The target is the BglII control element from the Bacillus subtilis group.

Target sequence: MDIRERFGKTVSSIRRKQNLSQEKLAEISKLDRTYIGGVERGERNLSLLNIERLSNALQMEISEVFRLMEGDTHNED

Starting nanobody (VHH), numbered sequentially along the chain: QVQLQESGGGLVQPGGSLRLSCAASGSTSSVIAYGWYRQPPGKQREWVATIFSNGRTMYADSVKGRFAISRDNAKNTVYLQMNDLKPEDTAVYYCNADTGSTESWGQGTQVTVSS

In silico complex, binder last:
Amino acid sequence: MDIRERFGKTVSSIRRKQNLSQEKLAEISKLDRTYIGGVERGERNLSLLNIERLSNALQMEISEVFRLMEGDTHNED
Amino acid sequence: QVQLQESGGGLVQPGGSLRLSCAASGSTSSVIAYGWYRQPPGKQREWVATIFSNGRTMYADSVKGRFAISRDNAKNTVYLQMNDLKPEDTAVYYCNADTGSTESWGQGTQVTVSS
């Protein structure tokens, strides 16, 4: 699975587990909802600044998000 | 695959406490987050609390300050400590595990808060 897809699934999981809609995440992160949707579907190669903006909006450090993403890849298809 | 079994539900008076347990087995090393959800009578299932694999916790506003989610890694068990229970906390409580790719659900445990 491509890193864009892995990151997107991780963002989607974190967002859902905080009971946030894509619309609300877009509002908090000050990104377009269409951009959020594309990120979660693995269609965007994010800048470092947007990774930080999303991480902050999800109330996580960048390192936390990537640690969660990397734990997703080793035991499941 | 992750299997989940909840326990600890019951009948309690308003102001009382209960501790729910969720025993996890299977591919637990791949879990990103465990959560508790609840379904009140005649209503949709709603999110209660989440604990991420890094220990971070998050809560719904309606339970913040009264409920605490925790995890015992040695026992692969997630807990929900529920204090100052109110009649509106009456629901079937479900444990959930999310690996990013799949979600797993327990069978649910009934919590009833009534005098």

Every structure and binding outcome here comes from computation, not from experiment.

## Round 1: I32->F

Is the I32->F variant predicted to strengthen or weaken binding to the target?

Result: It is predicted to weaken it. In the binder's CDR1, I32 packs against target L68 and D72, whereas the phenylalanine variant cannot be placed reliably on the target. Both side chains are hydrophobic, so the rigid ring may simply be too bulky here. I32 stays.

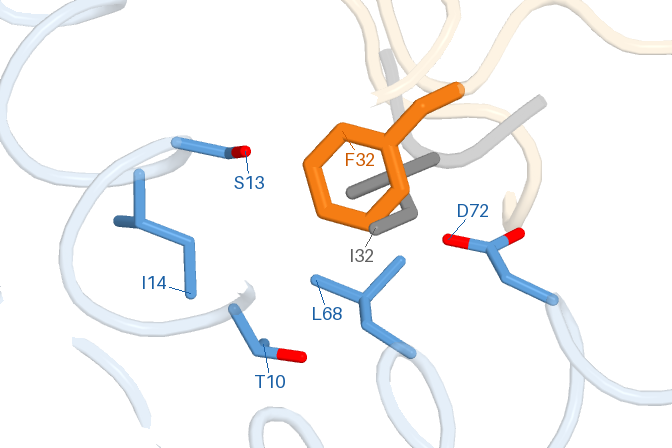
I32->F near target L68 and D72, with the old side chain in gray, the new one in orange and target residues in blue. Throughout, dashed lines are the polar contacts of just the one model drawn; the text follows the consensus of the predictions, so the two can differ.

## Round 2: S53->K

Does S53->K improve predicted binding?

Result: No; it is neither better nor worse. S53, in CDR2, only grazes target L68, and lysine grazes L68 and G71. The added positive charge finds no partner, which may explain the lack of benefit. Serine is kept.

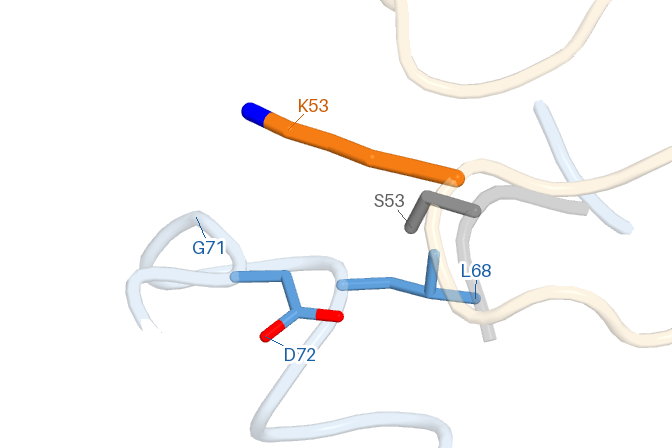
S53->K beside target L68, G71 and D72.

## Round 3: S29->H

What effect does S29->H have on the binder's affinity?

Result: There is no discernible effect on predicted affinity. S29, in CDR1, brushes target G71 and N75, while histidine makes no lasting contact. Such a marginal side chain probably has little to lose. The mutation is not carried forward.

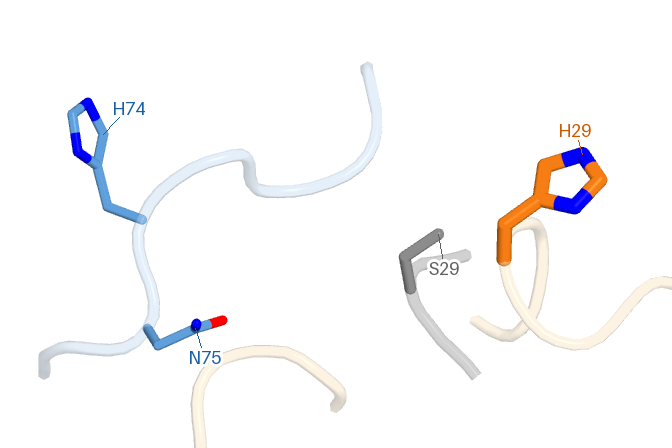
S29->H near target H74 and N75.

## Round 4: F52->L

Is F52->L expected to strengthen or weaken binding?

Result: Neither; predicted binding stays about the same. F52, in CDR2, lies against target I14, K17, M60 and L68, a largely hydrophobic patch. With the smaller leucine, the binder shifts and residue 52 rests on target Q18.

Binder N54 and R56 lose their hydrogen bond and salt bridge to target E64. In exchange, the binder's S29 backbone hydrogen-bonds to target R67, S30 meets target G71, and I32 meets target I14. The tie seems to reflect a trade between two poses. F52 stays.

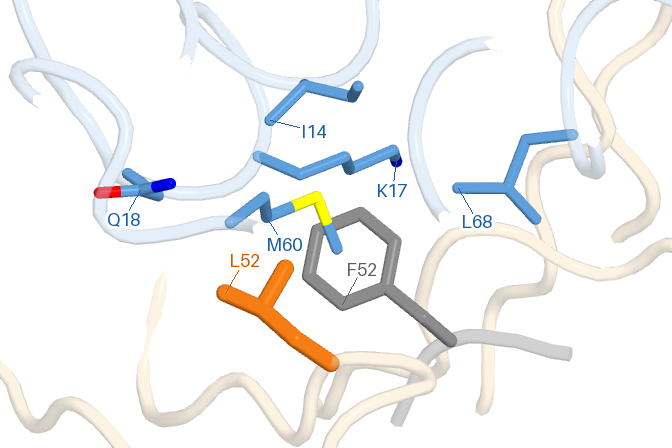
F52->L among target I14, K17, Q18, M60 and L68.

## Round 5: S30->R

Does S30->R represent an improvement in binding?

Result: Yes, a predicted improvement. S30, in CDR1, makes only glancing contact with target D72. Arginine, a long hydrogen-bond donor, reaches the backbone of target E70. Elsewhere, binder N54 gains packing against target L68, R56 against target M60, and E103 adds a salt bridge to target R16. The benefit may come partly from this closer overall fit. This variant becomes the best design so far.

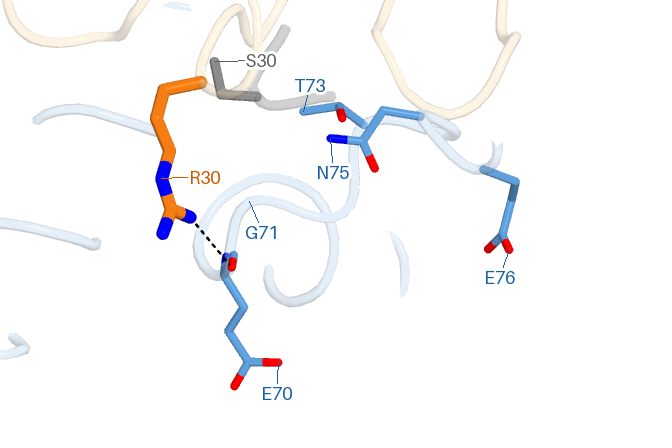
S30->R near target E70, G71 and T73.

## Round 6: D98->N

How does D98->N affect affinity for the target?

Result: Predicted affinity falls sharply. D98, in CDR3, hydrogen-bonds to S13, packs against S13 and K17, and forms salt bridges with R16 and K17, all on one target helix. The asparagine variant has no dependable binding pose. Asparagine is similar in size but neutral, so it plausibly gives up the charge pairing without offering anything in return. D98 stays.

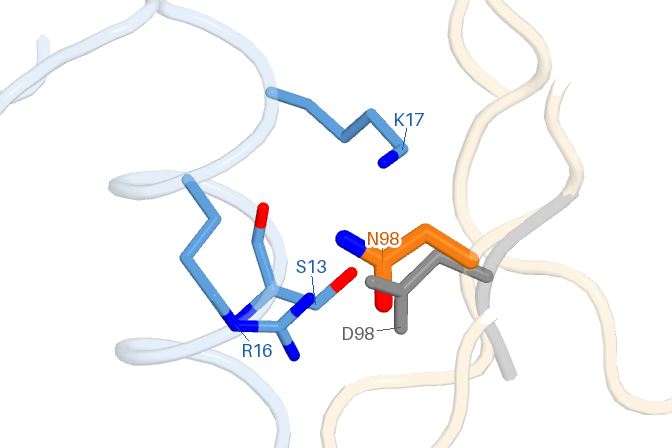
D98->N, laid onto the earlier design's pose, with target S13, R16 and K17.

## Round 7: E103->R

Is E103->R predicted to strengthen or weaken binding?

Result: It is predicted to weaken it greatly. E103, in CDR3, forms salt bridges with target R16 and K17. With arginine, no convincing complex emerges. The mutation removes an acidic partner for those basic residues and probably adds repulsion as well. It is discarded.

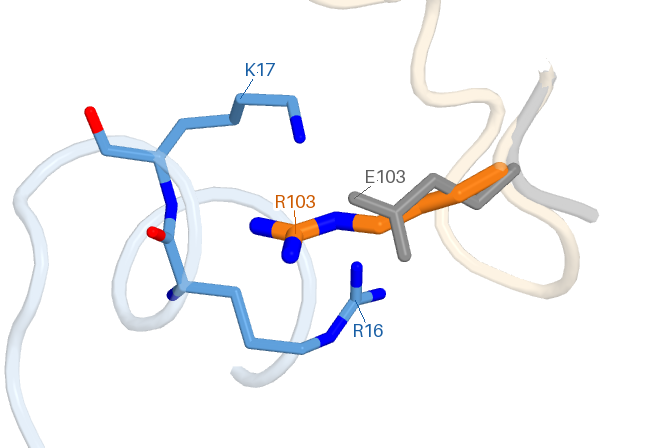
E103->R, laid onto the earlier design's pose, facing target R16 and K17.

## Round 8: E103->T

Is E103->T an improvement in binding?

Result: No, it is a large predicted regression. Threonine is short and neutral, unable to replace the salt bridges to target R16 and K17, and the binder's placement is again uncertain. Since threonine brings no repelling charge, losing the glutamate appears to be damaging in itself. E103 is retained.

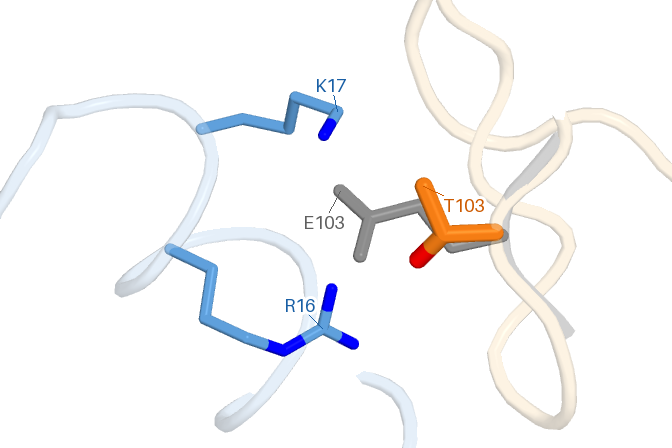
E103->T, laid onto the earlier design's pose, beside target R16 and K17.

## Round 9: G100->S

What does G100->S do to affinity?

Result: Predicted affinity decreases. G100, in CDR3, sits lightly against target K9, S13 and R16, and the serine variant yields no trustworthy pose. Those faint contacts do not explain the loss. A small side chain might disturb the loop without reaching a useful partner. Glycine stays.

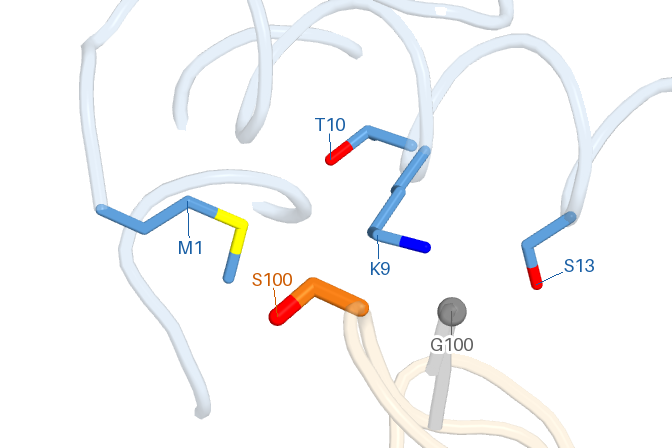
G100->S near target K9, T10 and S13.

## Round 10: S101->T

Should S101->T strengthen or weaken binding?

Result: Neither; predicted binding is essentially unchanged. S101, in CDR3, hydrogen-bonds to target K9, while threonine, with its extra methyl group, packs against that lysine instead. The even exchange suggests that this hydrogen bond is not critical. Serine is kept.

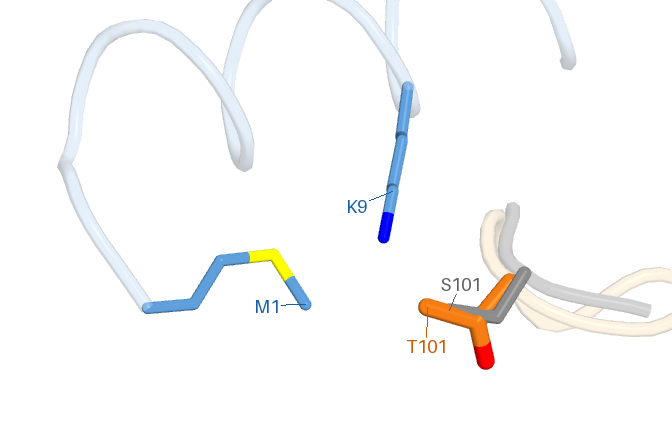
S101->T with target M1 and K9.

## Round 11: F52->K

Does F52->K improve binding to the target?

Result: No, predicted binding is far worse. The ring that covers target I14, K17, M60 and L68 is gone, and the variant finds no reliable position. Leucine at least keeps the site hydrophobic. Lysine would put a positive charge into a nonpolar patch beside target K17, which is probably costly. F52 stays.

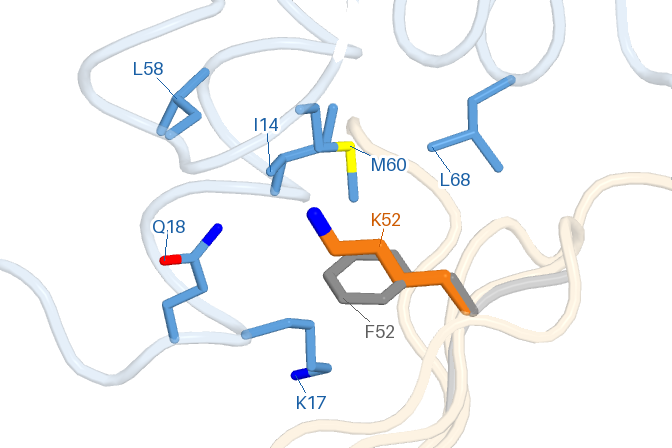
F52->K, laid onto the earlier design's pose, among target I14, K17, M60 and L68.

## Round 12: G100->A

What is the effect of G100->A on affinity?

Result: Predicted affinity decreases steeply. Glycine's slight contacts with target K9, S13 and R16 give way to a complex that cannot be modelled with confidence. As with serine, a short side chain may restrict the loop while gaining nothing, though the contacts do not show why alanine fares so poorly. The mutation is dropped.

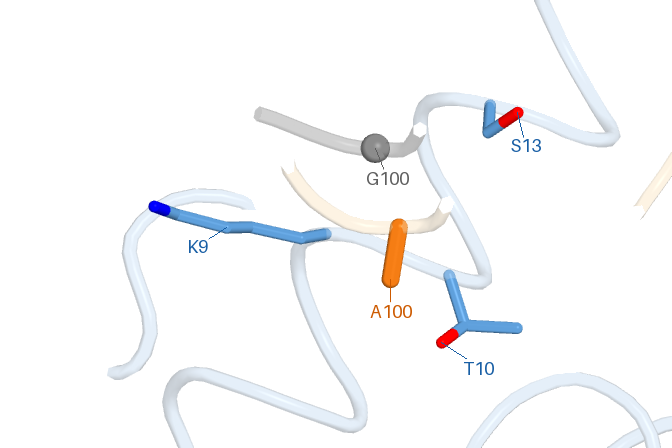
G100->A beside target K9, T10 and S13.

## Round 13: M58->F

Is M58->F predicted to strengthen or weaken binding?

Result: It is predicted to strengthen it greatly. M58, in CDR2, packs against target Q18. Phenylalanine keeps that contact and extends to Q59, in a target loop. A broad, rigid ring plausibly covers these glutamines better than flexible methionine does.

Binder F52 also gains packing against target Q18, R56 against target E64, and the backbones of binder S29 and target D72 form a hydrogen bond. Binder S101 loses its bond to target K9. The best design so far is now S30->R/M58->F.

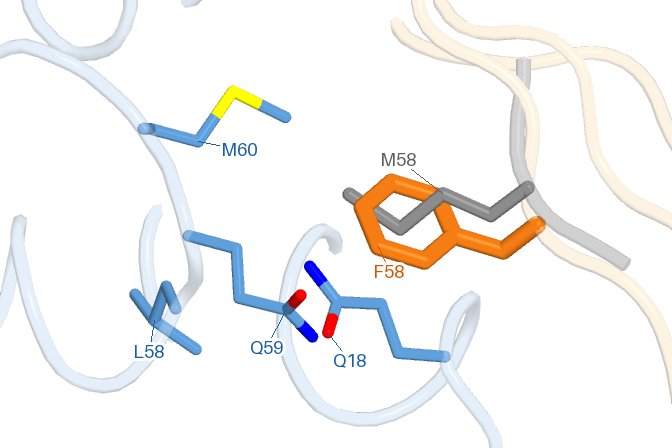
M58->F with target Q18, L58, Q59 and M60.

## Round 14: S29->Y

Does S29->Y represent an improvement?

Result: No; predicted binding is neither better nor worse. Tyrosine preserves the backbone hydrogen bond to target D72, which needs no particular side chain, and adds packing against target H74. That contact near the end of the target chain appears to be worth little. Together with histidine, this suggests a tolerant position. S29 stays.

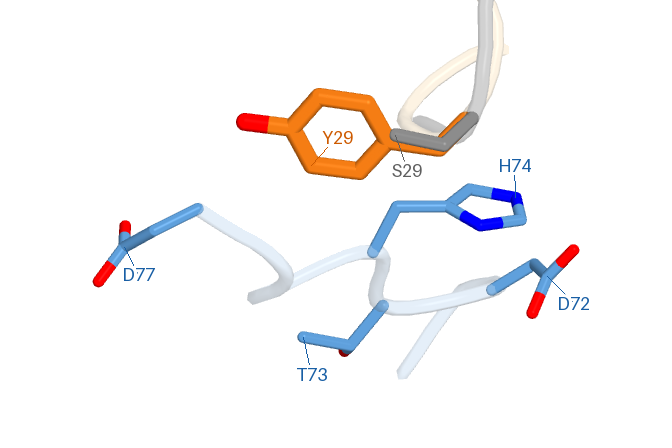
S29->Y near target D72, T73 and H74.

## Round 15: D98->Y

How does D98->Y change affinity?

Result: Predicted affinity shows no discernible change. Tyrosine loses the salt bridges to target R16 and K17, but still hydrogen-bonds to target S13 and packs against S13 and K17. Binder R56 gains a hydrogen bond to the target's Q59 backbone, and F58 gains packing against target M60. Binder S29 loses its backbone bond to target D72, and I32 leaves target T10 and S13.

A negative charge is therefore not indispensable here. The ring may compensate through packing in a way asparagine cannot, although the two are tested in different designs, and F58 could also cushion the loss. D98 is kept.

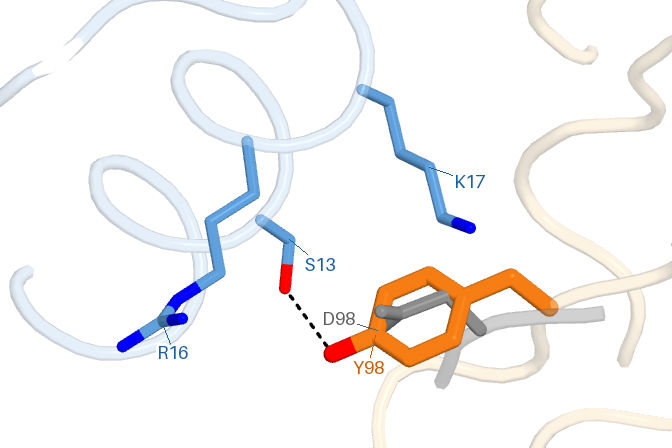
D98->Y against target S13, R16 and K17.

## Round 16: F52->P

Is F52->P expected to strengthen or weaken binding?

Result: It is expected to weaken it severely. F52 now contacts target I14, K17, Q18, M60 and L68, whereas the proline variant has no credible pose. Although nonpolar, proline is probably too short to fill this patch, and its constrained backbone may distort CDR2. F52 remains.

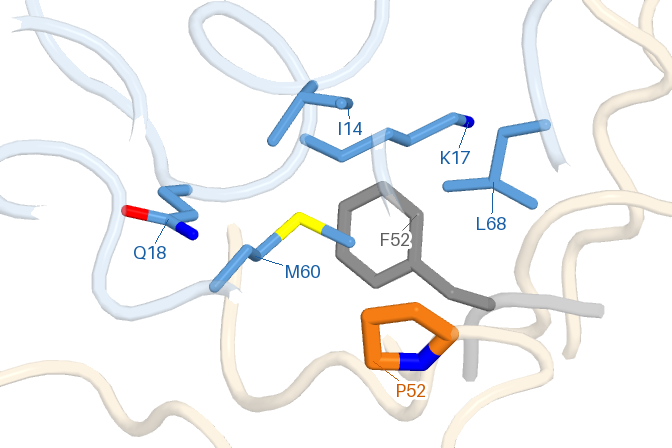
F52->P among target I14, K17, Q18, M60 and L68.

## Round 17: G100->K

Does G100->K improve binding?

Result: Yes, predicted binding improves. Where glycine only skims target K9, S13 and R16, lysine packs against target T10 and hydrogen-bonds to the backbones of target L68 and M69. Binder S29 loses its backbone bond to target D72, and I32 loses its packing against target T10 and L68.

Reach seems to be the difference from serine and alanine. Lysine is long enough to carry its amino group to backbone carbonyls near the end of a target helix, which may repay any cost of replacing glycine. The mutation is kept.

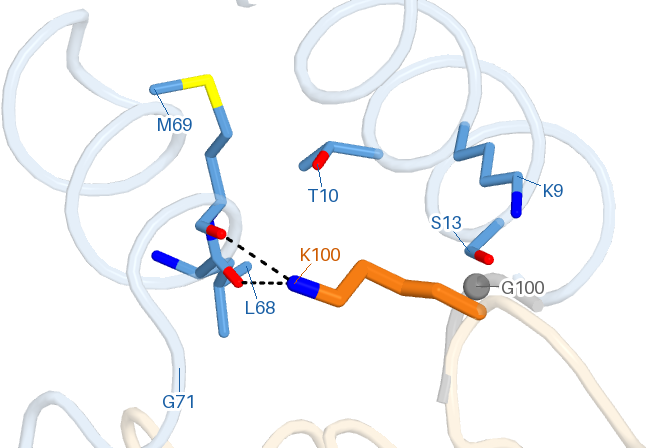
G100->K with target T10, L68 and M69.

## The final design

The best design overall is S30->R/M58->F/G100->K. It is predicted to bind far better than the starting nanobody, and its interface is modelled with confidence.

Final sequence: QVQLQESGGGLVQPGGSLRLSCAASGSTSRVIAYGWYRQPPGKQREWVATIFSNGRTFYADSVKGRFAISRDNAKNTVYLQMNDLKPEDTAVYYCNADTKSTESWGQGTQVTVSS

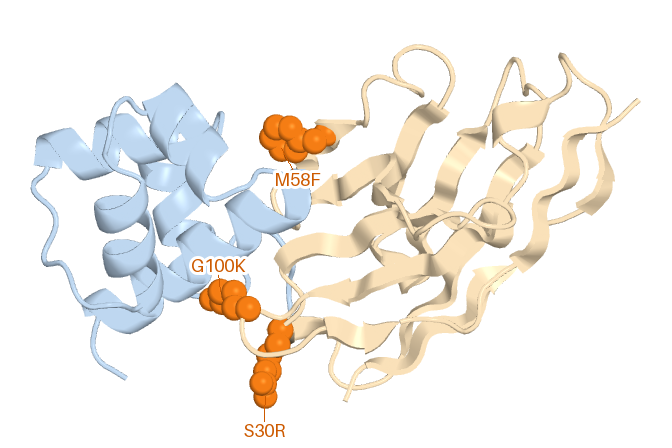
The whole final complex, with the target in pale blue, the binder in pale orange and the side chains that differ from the start as orange spheres.

## What this target wants from a binder

The predictions favor a binder built around the target helix bearing S13, R16 and K17. Binder E103 pairs with both basic residues, and its acidic side chain appears essential. D98 bonds to target S13 and R16, though tyrosine can substitute. Binder Y37 and N96 hydrogen-bond to target K17, and T50 to its backbone, but these positions are untested.

Aromatic rings are favored at binder position 52, over target I14, K17 and M60, and at position 58, over target Q18 and Q59. Leucine is tolerated at 52, with a shifted pose. Nearby, binder N54 and R56 provide a hydrogen bond and a salt bridge to target E64.

Long, basic side chains are favored at binder positions 100 and 30, where they can reach the target's backbone, although R30 is not among the final model's main contacts. The changes tried at 29, 53 and 101 make little difference.

The predictions argue against arginine or threonine at 103, asparagine at 98, lysine or proline at 52, phenylalanine at 32, and serine or alanine at 100.